# A minibinder for a Shewanella DUF4304 protein

A loop tyrosine, flanked by a lysine and a pair of glycines, is the landmark of this site on a DUF4304 domain-containing protein from Shewanella. Another loop nearby carries an isoleucine and two phenylalanines in a row.

Target sequence: MSLFYSIKIAETNQVMREELNLVVTDYLRQQGFKGSIPTFRRESNGLFQLLNFQFNKYGGSFAVNLSLLEPNDQFSKLPLSKQKILASRRLGSLSRHLKNKQNQDYWFKFVKGIFFPTYSYKKAAQEFITIYSSEAEQTFEYLLGEMST

Starting minibinder, 94 residues: SENEEEDRRVAREVLALVRRALEADPDPESRRVARAALAAGRTGDAHRAREALLDYLVALLRRVRDGERFPPASQPVARRLVRYMPIPRSAIDQ

This is the structural model for those sequences.
């Protein structure tokens, strides 16, 4: 019983990747990004703006990292861990910062509950679009300001 | 809903077992992760609580992987967590 339950929970990240691709990929490309789930890139202000979906190791949620890096020809050839990230901030952290000054972490949750879970993949993808549309450009602007200090 | 109520009920029972294990298990890392799980439980945030409970279970399983006998004080909580929240082997090997 519990082994089969664990297998389904572990695979929720793959289901969420597929849902994000259906709902979010075209939206991000309309915002000027290139790429595919989990990583998108856009050129702006002489820099690359990076948007990366980071899935929780236990499934059930993802975070979105917004970063600035210098343009380079090797971007598509190197893993993110080898990119020179100039500044980075979690999407949704500005809104949570204003409401809770001690919590700058933000996770988009697509599994609700601990022992008796329910699943909300479409809602999580829509929440991403809502938070992106309200904060993403502000967050990239914040990162530019952080670099100049 | 009935699932949300049952989820909260089981979570309270499991966190009570975590508290008893914390009181009896001297291992510093297990104590640190147990305290984090209890703190996460107090927030009412199911996502934080789930992650912290899985971290605690992983900490216990790593001790057994490393040759320790399973801590007697932690056996009740580990049996409950494994029953409900099995962990991929890759999480243990990290």
């Amino acid at each position: 019983m519990s082994l089969f339950y664990s297998i389904k929970i572990a695979e929720t990240n793959q289901v969420m990747r597929e849902e994000l691709n259906l709902v979010v990929t075209d939206y991000l490309r309309q915002q000027g990004f290139k790429g595919s789930i989990p990583t998108f890139r856009r050129e702006s202000n002489g820099l690359f703006q990076l948007l990366n979906f980071q899935f929780n190791k236990y499934g059930g949620s993802f975070a979105v990292n917004l970063s600035l890096l210098e343009p380079n020809d090797q971007f598509s050839k190197l893993p993110l861990s080898k990119q020179k990230i100039l500044a980075s901030r979690r999407l949704g952290s500005l809104s949570r910062h204003l409401k809770n000054k001690q919590n700058q972490d933000y996770w988009f949750k697509f599994v609700k509950g601990i022992f008796f879970p329910t699943y909300s993949y479409k809602k999580a993808a829509q929440e991403f679009i809502t938070i992106y549309s309200s904060e993403a450009e502000q967050t990239f602007e914040y990162l530019l300001g952080e670099m100049s200090t | 809903s009935e699932n949300e109520e049952e989820d909260r009920r089981v979570a309270r029972e499991v966190l009570a077992l975590v508290r008893r294990a914390l009181e009896a298990d001297p291992d510093p890392e297990s104590r640190r992760v147990a305290r984090a799980a209890l703190a996460a439980g107090r927030t009412g945030d199911a996502h934080r609580a789930r992650e912290a409970l899985l971290d605690y279970l992983v900490a216990l399983l790593r001790r057994v992987r490393d040759g320790e006998r399973f801590p007697p004080a932690s056996q009740p909580v580990a049996r409950r967590l494994v029953r409900y929240m099995p962990i991929p082997r890759s999480a243990i090997d990290q």

Every structure and every shift in binding here is computed, and none has been checked by experiment. Each trial changes the incumbent, the best design so far, and is compared with it.

## Around the target's tyrosine

What's the verdict on R to V at position 50, where the binder's arginine hydrogen-bonds to the backbone of target Y58 and G59 and rests against I114?

Unfavourable, with much weaker predicted binding. The variant finds no reliable placement on the target. Valine is short and its side chain cannot donate hydrogen bonds, so the change probably removes an anchor.

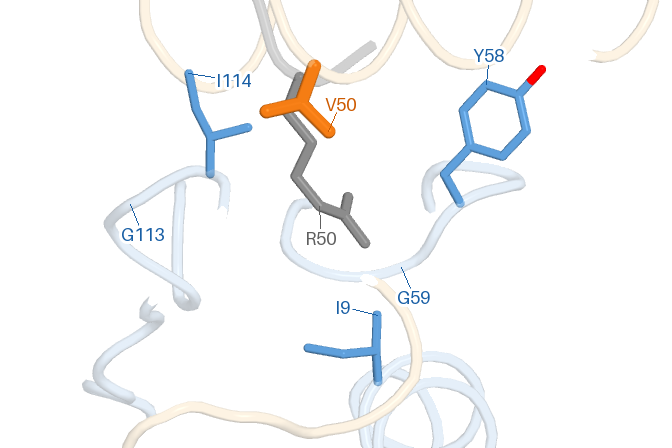
R to V at position 50, overlaid on the earlier pose, with the old side chain gray, the new one orange and target I9, Y58, G59, G113 and I114 blue. Here and below, any dashes link polar atoms that lie close in one sampled model; some don't hold up in repeat predictions, and the text doesn't count them.

Binder E51 hydrogen-bonds to target N56 and touches Y58, while binder D55 forms a salt bridge with target K57 and a hydrogen bond with Y58. Does E to K at position 51, with D to N at position 55, disrupt association?

Yes, predicted association weakens. The binder shifts, its K51 keeping only the contact with target Y58 and its N55 finding no stable partner. Trading two acids for a base and an amide near a target lysine may be responsible, though the two effects cannot be separated.

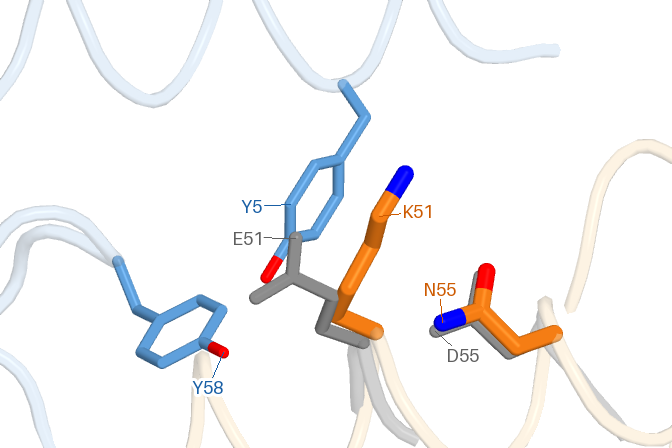
E to K at position 51 and D to N at position 55 near target Y5 and Y58, with the old binder overlaid on the new pose.

Binder V14 touches target F115, and binder D55 holds target K57 and Y58. Would V to Y at position 14, with D to F at position 55, hurt how the binder sticks?

Yes, it's predicted to hurt badly. No dependable pose emerges. Either ring could crowd the interface, and phenylalanine cannot replace the aspartate's polar bonds.

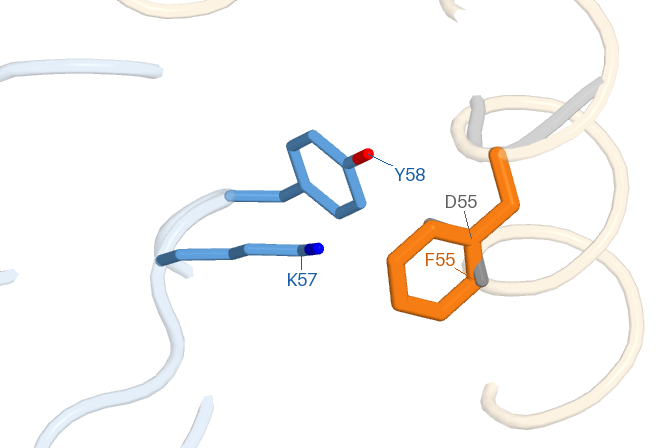
D to F at position 55 beside target K57 and Y58, with the variant overlaid on the earlier pose.

## The target's phenylalanine loop

Binder E6 lies against target F116, while binder F70, in a loop, has no lasting target contact. What happens with E to R at position 6 and F to L at position 70?

Predicted binding improves, and both changes carry forward. R6 still meets target F116, and L70 stays off the interface. Binder L53 gains contact with target F115, while binder D45 loses its salt bridge to target K109. These contacts don't clearly explain the gain.

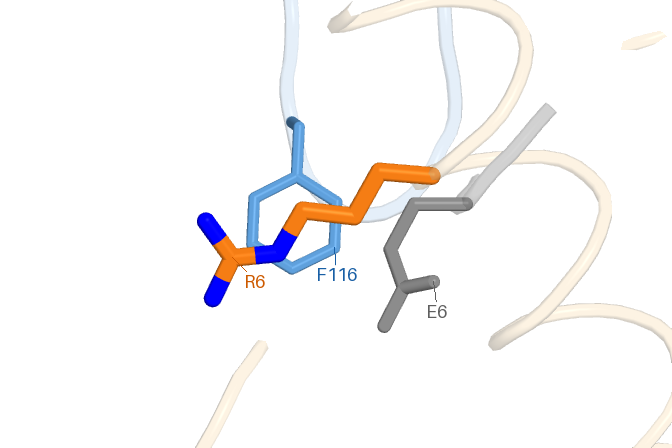
E to R at position 6 beside target F116.

Binder D7 touches target G113 and I114 and hydrogen-bonds to the backbone of I114, F115 and F116, while binder Y84 leans on both phenylalanines. With D to E at position 7 and Y to L at position 84, is binding tighter or looser than the incumbent's?

Much tighter, by prediction, and this variant becomes the incumbent. E7 keeps the backbone bonds and also nestles against both phenylalanines, while L84 touches only target F115. The pose shifts, bringing binder R65 onto target F4 and binder V82 onto target S6. Glutamate's extra reach, leucine's smaller bulk or both may let the binder settle against the target's N-terminal helix.

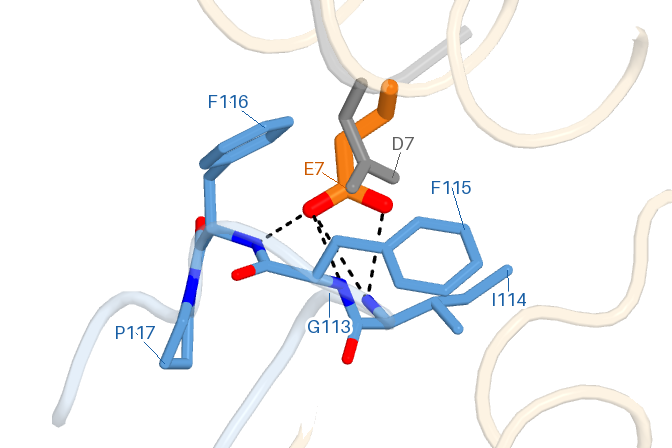
D to E at position 7 beside the target loop from G113 to P117.

## The target's N-terminal helix and neighbouring loops

Binder R65 rests on target F4, and binder V82 sits among target L3, S6 and I7. What's the verdict on R to K at position 65 with V to T at position 82?

Unfavourable, with weaker computed binding. The binder shifts, neither new residue keeps a steady contact, and binder L61 leaves target L3 and F4. Threonine's hydroxyl may suit this largely greasy patch poorly, although the trial doesn't isolate it.

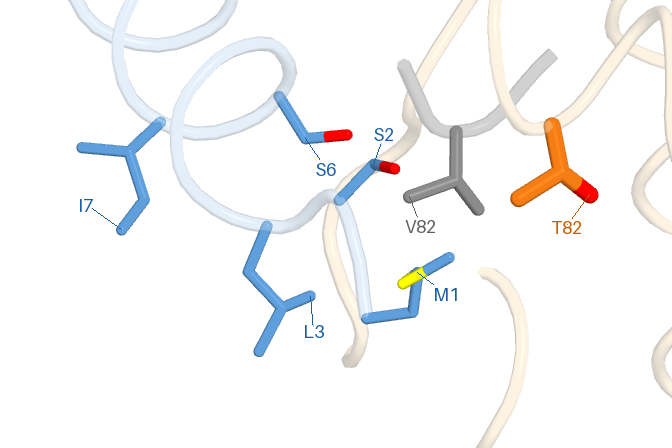
V to T at position 82 near target M1, S2, L3, S6 and I7.

Does L to I at position 54, where the leucine in the binder's third helix presses on target Y58, disrupt association?

Yes, severely, in the prediction. I54 still touches the tyrosine, but binder D55 loses a backbone hydrogen bond with it, and contacts with target F116 and L3 lapse elsewhere. Isoleucine branches closer to the backbone, which may spoil a close fit despite its identical size.

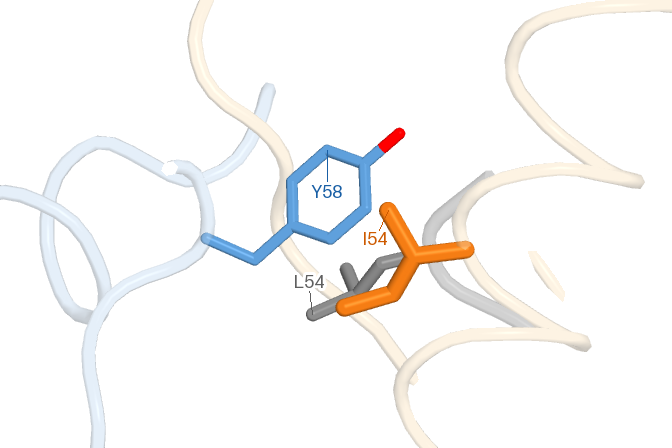
L to I at position 54 beside target Y58.

Would R to E at position 79, where the arginine in the binder's fourth helix only grazes target L3, hurt binding?

No, it's predicted to help, and the change joins the incumbent. Binder E79 and A78 both settle against target L3, and binder R89 gains a backbone hydrogen bond with target E11, though some contact is lost elsewhere. E79 forms no salt bridge with the target, so better seating of the helix is a plausible reason.

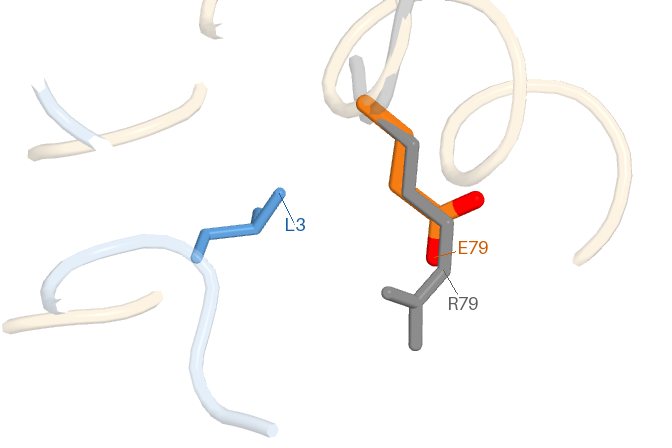
R to E at position 79 beside target L3.

Binder E51 bonds to target N56 and touches Y58, and binder R65 lies on target F4. What happens if we go with E to K at position 51 and R to V at position 65?

Modelled binding gets much weaker, and the binder adopts a different pose. K51 touches target Y58 without bonding to N56, and V65 has no stable contact. Both variants with lysine at 51 fare poorly, suggesting repulsion from target K57, but each carries a second change.

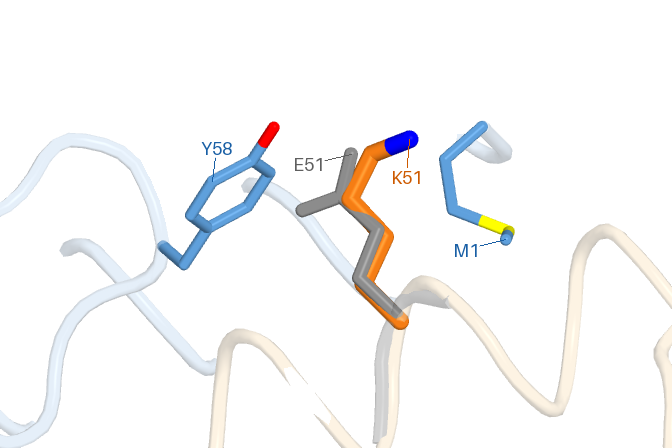
E to K at position 51 near target M1 and Y58, with the old binder overlaid on the new pose.

Binder D55 pairs with target K57 and both touches and hydrogen-bonds to Y58. Does D to W at position 55 make the binder hold more tightly or more loosely?

Far more loosely, the prediction says. The binder sits differently, with its W55 against target M1 and S2. Made alone, this change suggests that a small acid suits the target's lysine and tyrosine much better than a bulky ring does.

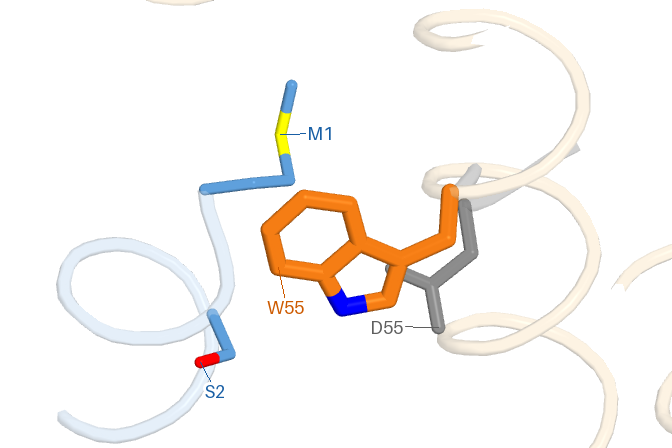
D to W at position 55 near target M1 and S2, with the old binder overlaid on the new pose.

## Across the two target loops

What's the verdict on R to F at position 50, where the binder's arginine links target I114 with the backbone of Y58 and G59?

Unfavourable, with a large predicted loss. F50 still touches target I114 but makes no backbone bonds. Binder H47 also loses its hydrogen bond to target S61, and binder D55 its salt bridge. Bulk apparently cannot stand in for arginine's hydrogen-bond donors.

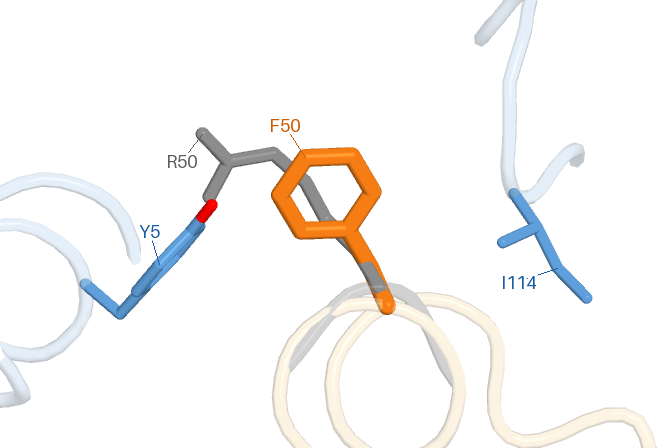
R to F at position 50 near target Y5 and I114, with the old binder overlaid on the new pose.

Binder R6 touches target F116, and binder V64 touches target F4. Does R to K at position 6, with V to N at position 64, disrupt association?

Yes, computed association is strongly disrupted. K6 keeps its contact, but N64 does not, and binder L61, R65 and A78 lose contacts with the target's N-terminal helix. That pattern points toward polar asparagine on a hydrophobic face, without ruling out the lysine.

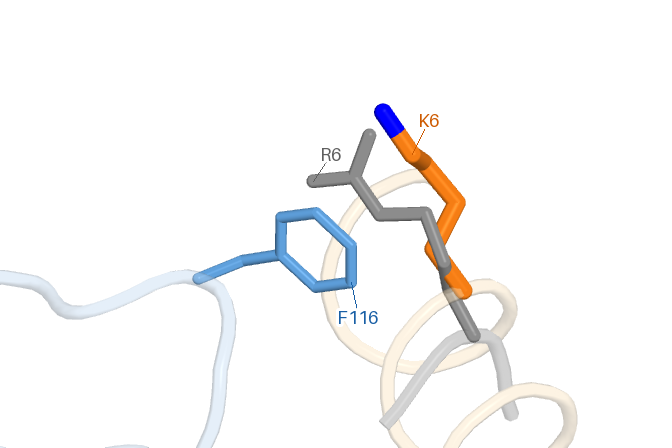
R to K at position 6 beside target F116.

Binder L53 meets target F115, and binder R65 meets target F4. Would L to M at position 53, with R to K at position 65, hurt binding?

No, little effect is expected, and the incumbent stays. Both new residues keep the same partners, probably because their flexible chains offer similar nonpolar surface. Lysine's apparent acceptability here casts more suspicion on threonine at 82 in the earlier pairing.

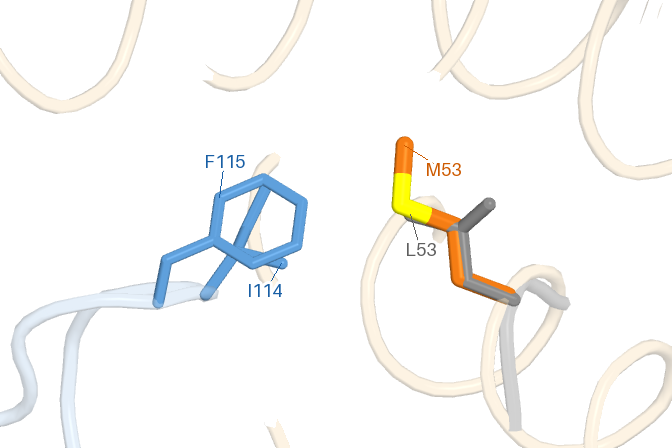
L to M at position 53 beside target I114 and F115.

In the binder's first helix, R6 lies against target F116 and A11 just brushes target F115. What happens with R to W at position 6 and A to M at position 11?

Nothing really; predicted binding is roughly unchanged, and neither change is kept. W6 rests on target F116 and M11 reaches target F115, while binder L61 slips off target F4. This edge seems to accept larger side chains without rewarding them.

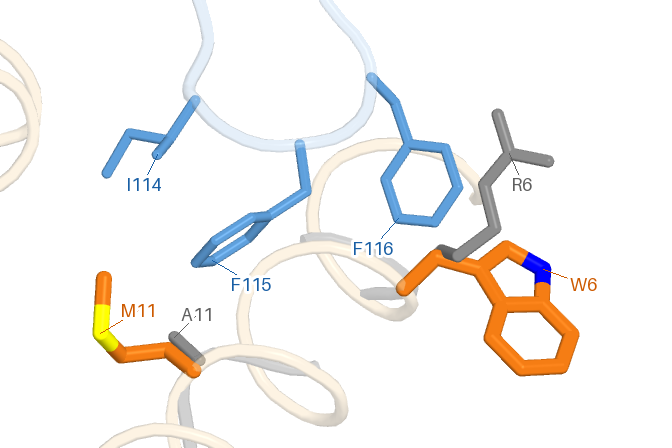
R to W at position 6 and A to M at position 11 beside target I114, F115 and F116.

## The binder's tail

Binder A78 touches target L3, and binder P88, in the C-terminal loop, touches target Y58. With A to R at position 78 and P to D at position 88, is the hold tighter or looser?

Looser, as modelled. The pose shifts, neither replacement finds a lasting partner, and binder L61 parts from target L3, F4 and I7. Both changes put charge where a compact nonpolar residue fits, so either could be responsible.

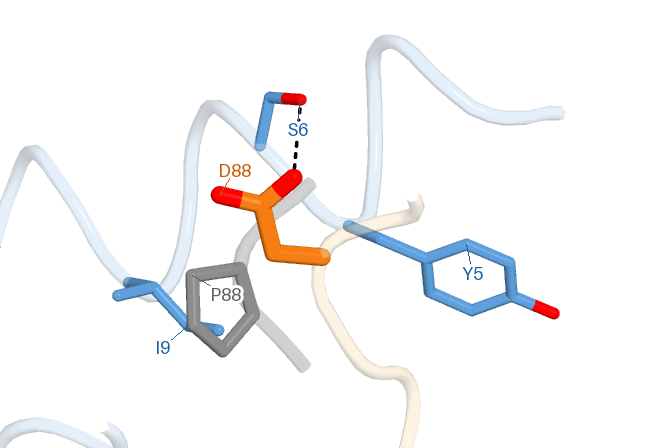
P to D at position 88 near target Y5, S6 and I9, with the old binder overlaid on the new pose.

What's the verdict on R to N at position 89, where the binder makes a backbone hydrogen bond with target E11?

Unfavourable, with far weaker predicted binding. N89 touches target Y5 instead, and binder L61, V64 and R65 lose contacts with target I7 or F4. The side chain may help position the tail, but the contacts don't fully explain so large a loss.

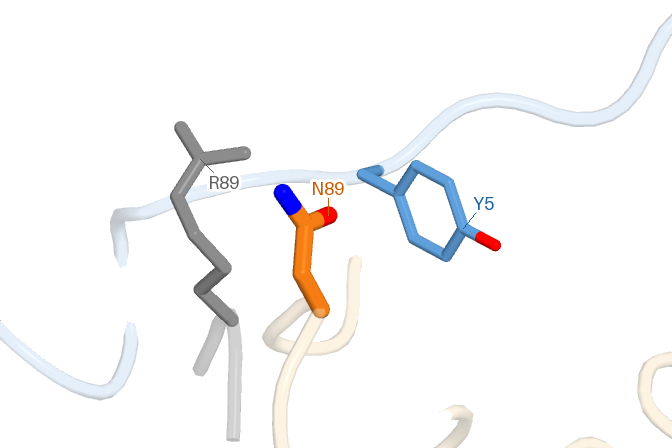
R to N at position 89 near target Y5, with the old binder overlaid on the new pose.

## Polar contacts on the binder's third helix

Binder E51 hydrogen-bonds to target N56 and leans on Y58, while binder P76 has no regular target contact. Does E to N at position 51, with P to A at position 76, disrupt association?

No, predicted association is about the same, so the incumbent stands. N51 keeps the bond to target N56 but leaves Y58, A76 stays clear, and binder N3 gains a hydrogen bond to the backbone of target F116. Hydrogen bonding may matter more than negative charge at position 51.

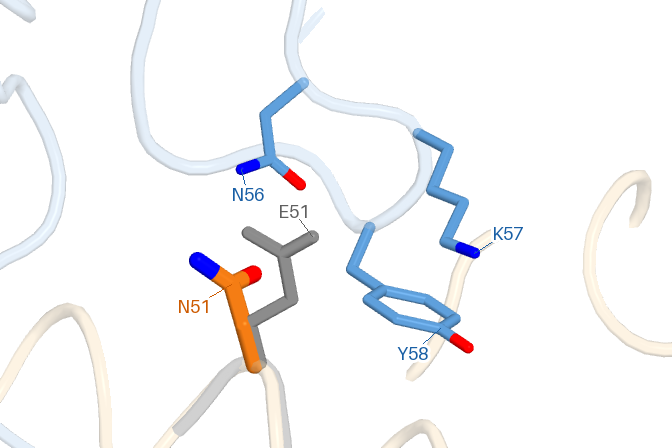
E to N at position 51 beside target N56, K57 and Y58.

Would R to H at position 50 hurt binding, given that the arginine touches target I114 and bonds to the backbone of Y58 and G59?

Yes, it's predicted to hurt greatly. H50 retains only the contact with target I114, and binder A46, H47 and L53 lose contacts too. Histidine can donate a hydrogen bond, but it probably lacks the reach needed here.

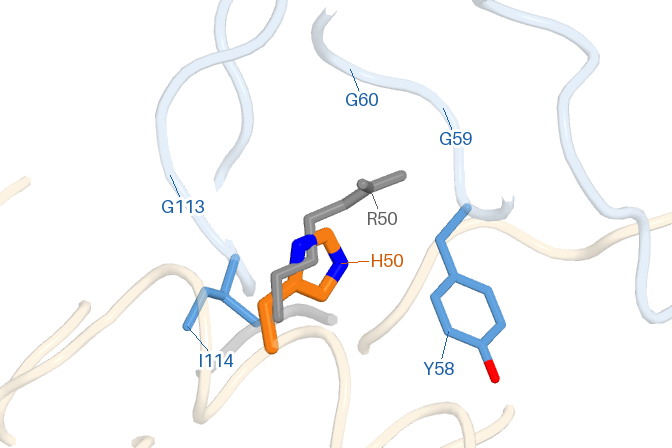
R to H at position 50 near target Y58, G59, G60, G113 and I114.

## The whole interface

Which design comes out best?

It combines E to R at position 6, D to E at position 7, F to L at position 70, R to E at position 79 and Y to L at position 84. It is predicted to bind far better than the start, with a confidently modelled interface.

Final sequence: SENEERERRVAREVLALVRRALEADPDPESRRVARAALAAGRTGDAHRAREALLDYLVALLRRVRDGERLPPASQPVAERLVRLMPIPRSAIDQ

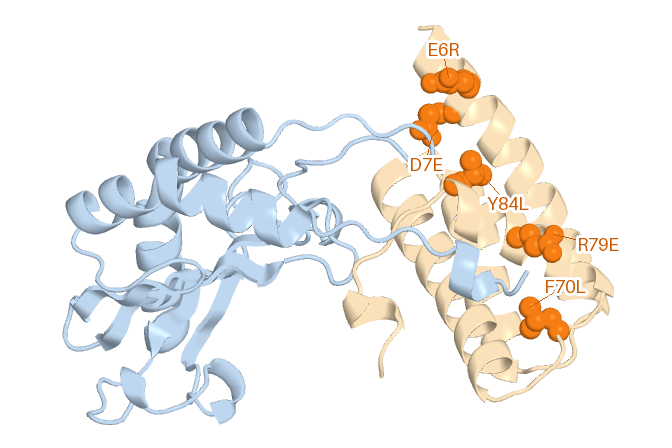
The final complex, with the target pale blue, the binder pale orange and side chains that differ from the start as orange spheres.

What does this target want from a binder?

Around target Y58, the predictions favour arginine at binder position 50 to reach the loop backbone, leucine at 54 against the tyrosine, and aspartate at 55 to pair with target K57. Position 51 appears to accept glutamate or asparagine as a partner for target N56.

At the phenylalanine loop, they favour glutamate at binder position 7, bonding to the backbone, together with leucine at 84. Positions 6, 11 and 53 seem more forgiving. Against the target's N-terminal helix, they favour a nonpolar face of binder L61, V64, A78 and V82, with E79 alongside, and in the tail they favour keeping P88 and R89.

The clearest things to avoid are valine, phenylalanine or histidine at 50, isoleucine at 54, tryptophan at 55 and asparagine at 89. On the weaker evidence of paired changes, the predictions also discourage lysine at 51 and polar replacements within the nonpolar face.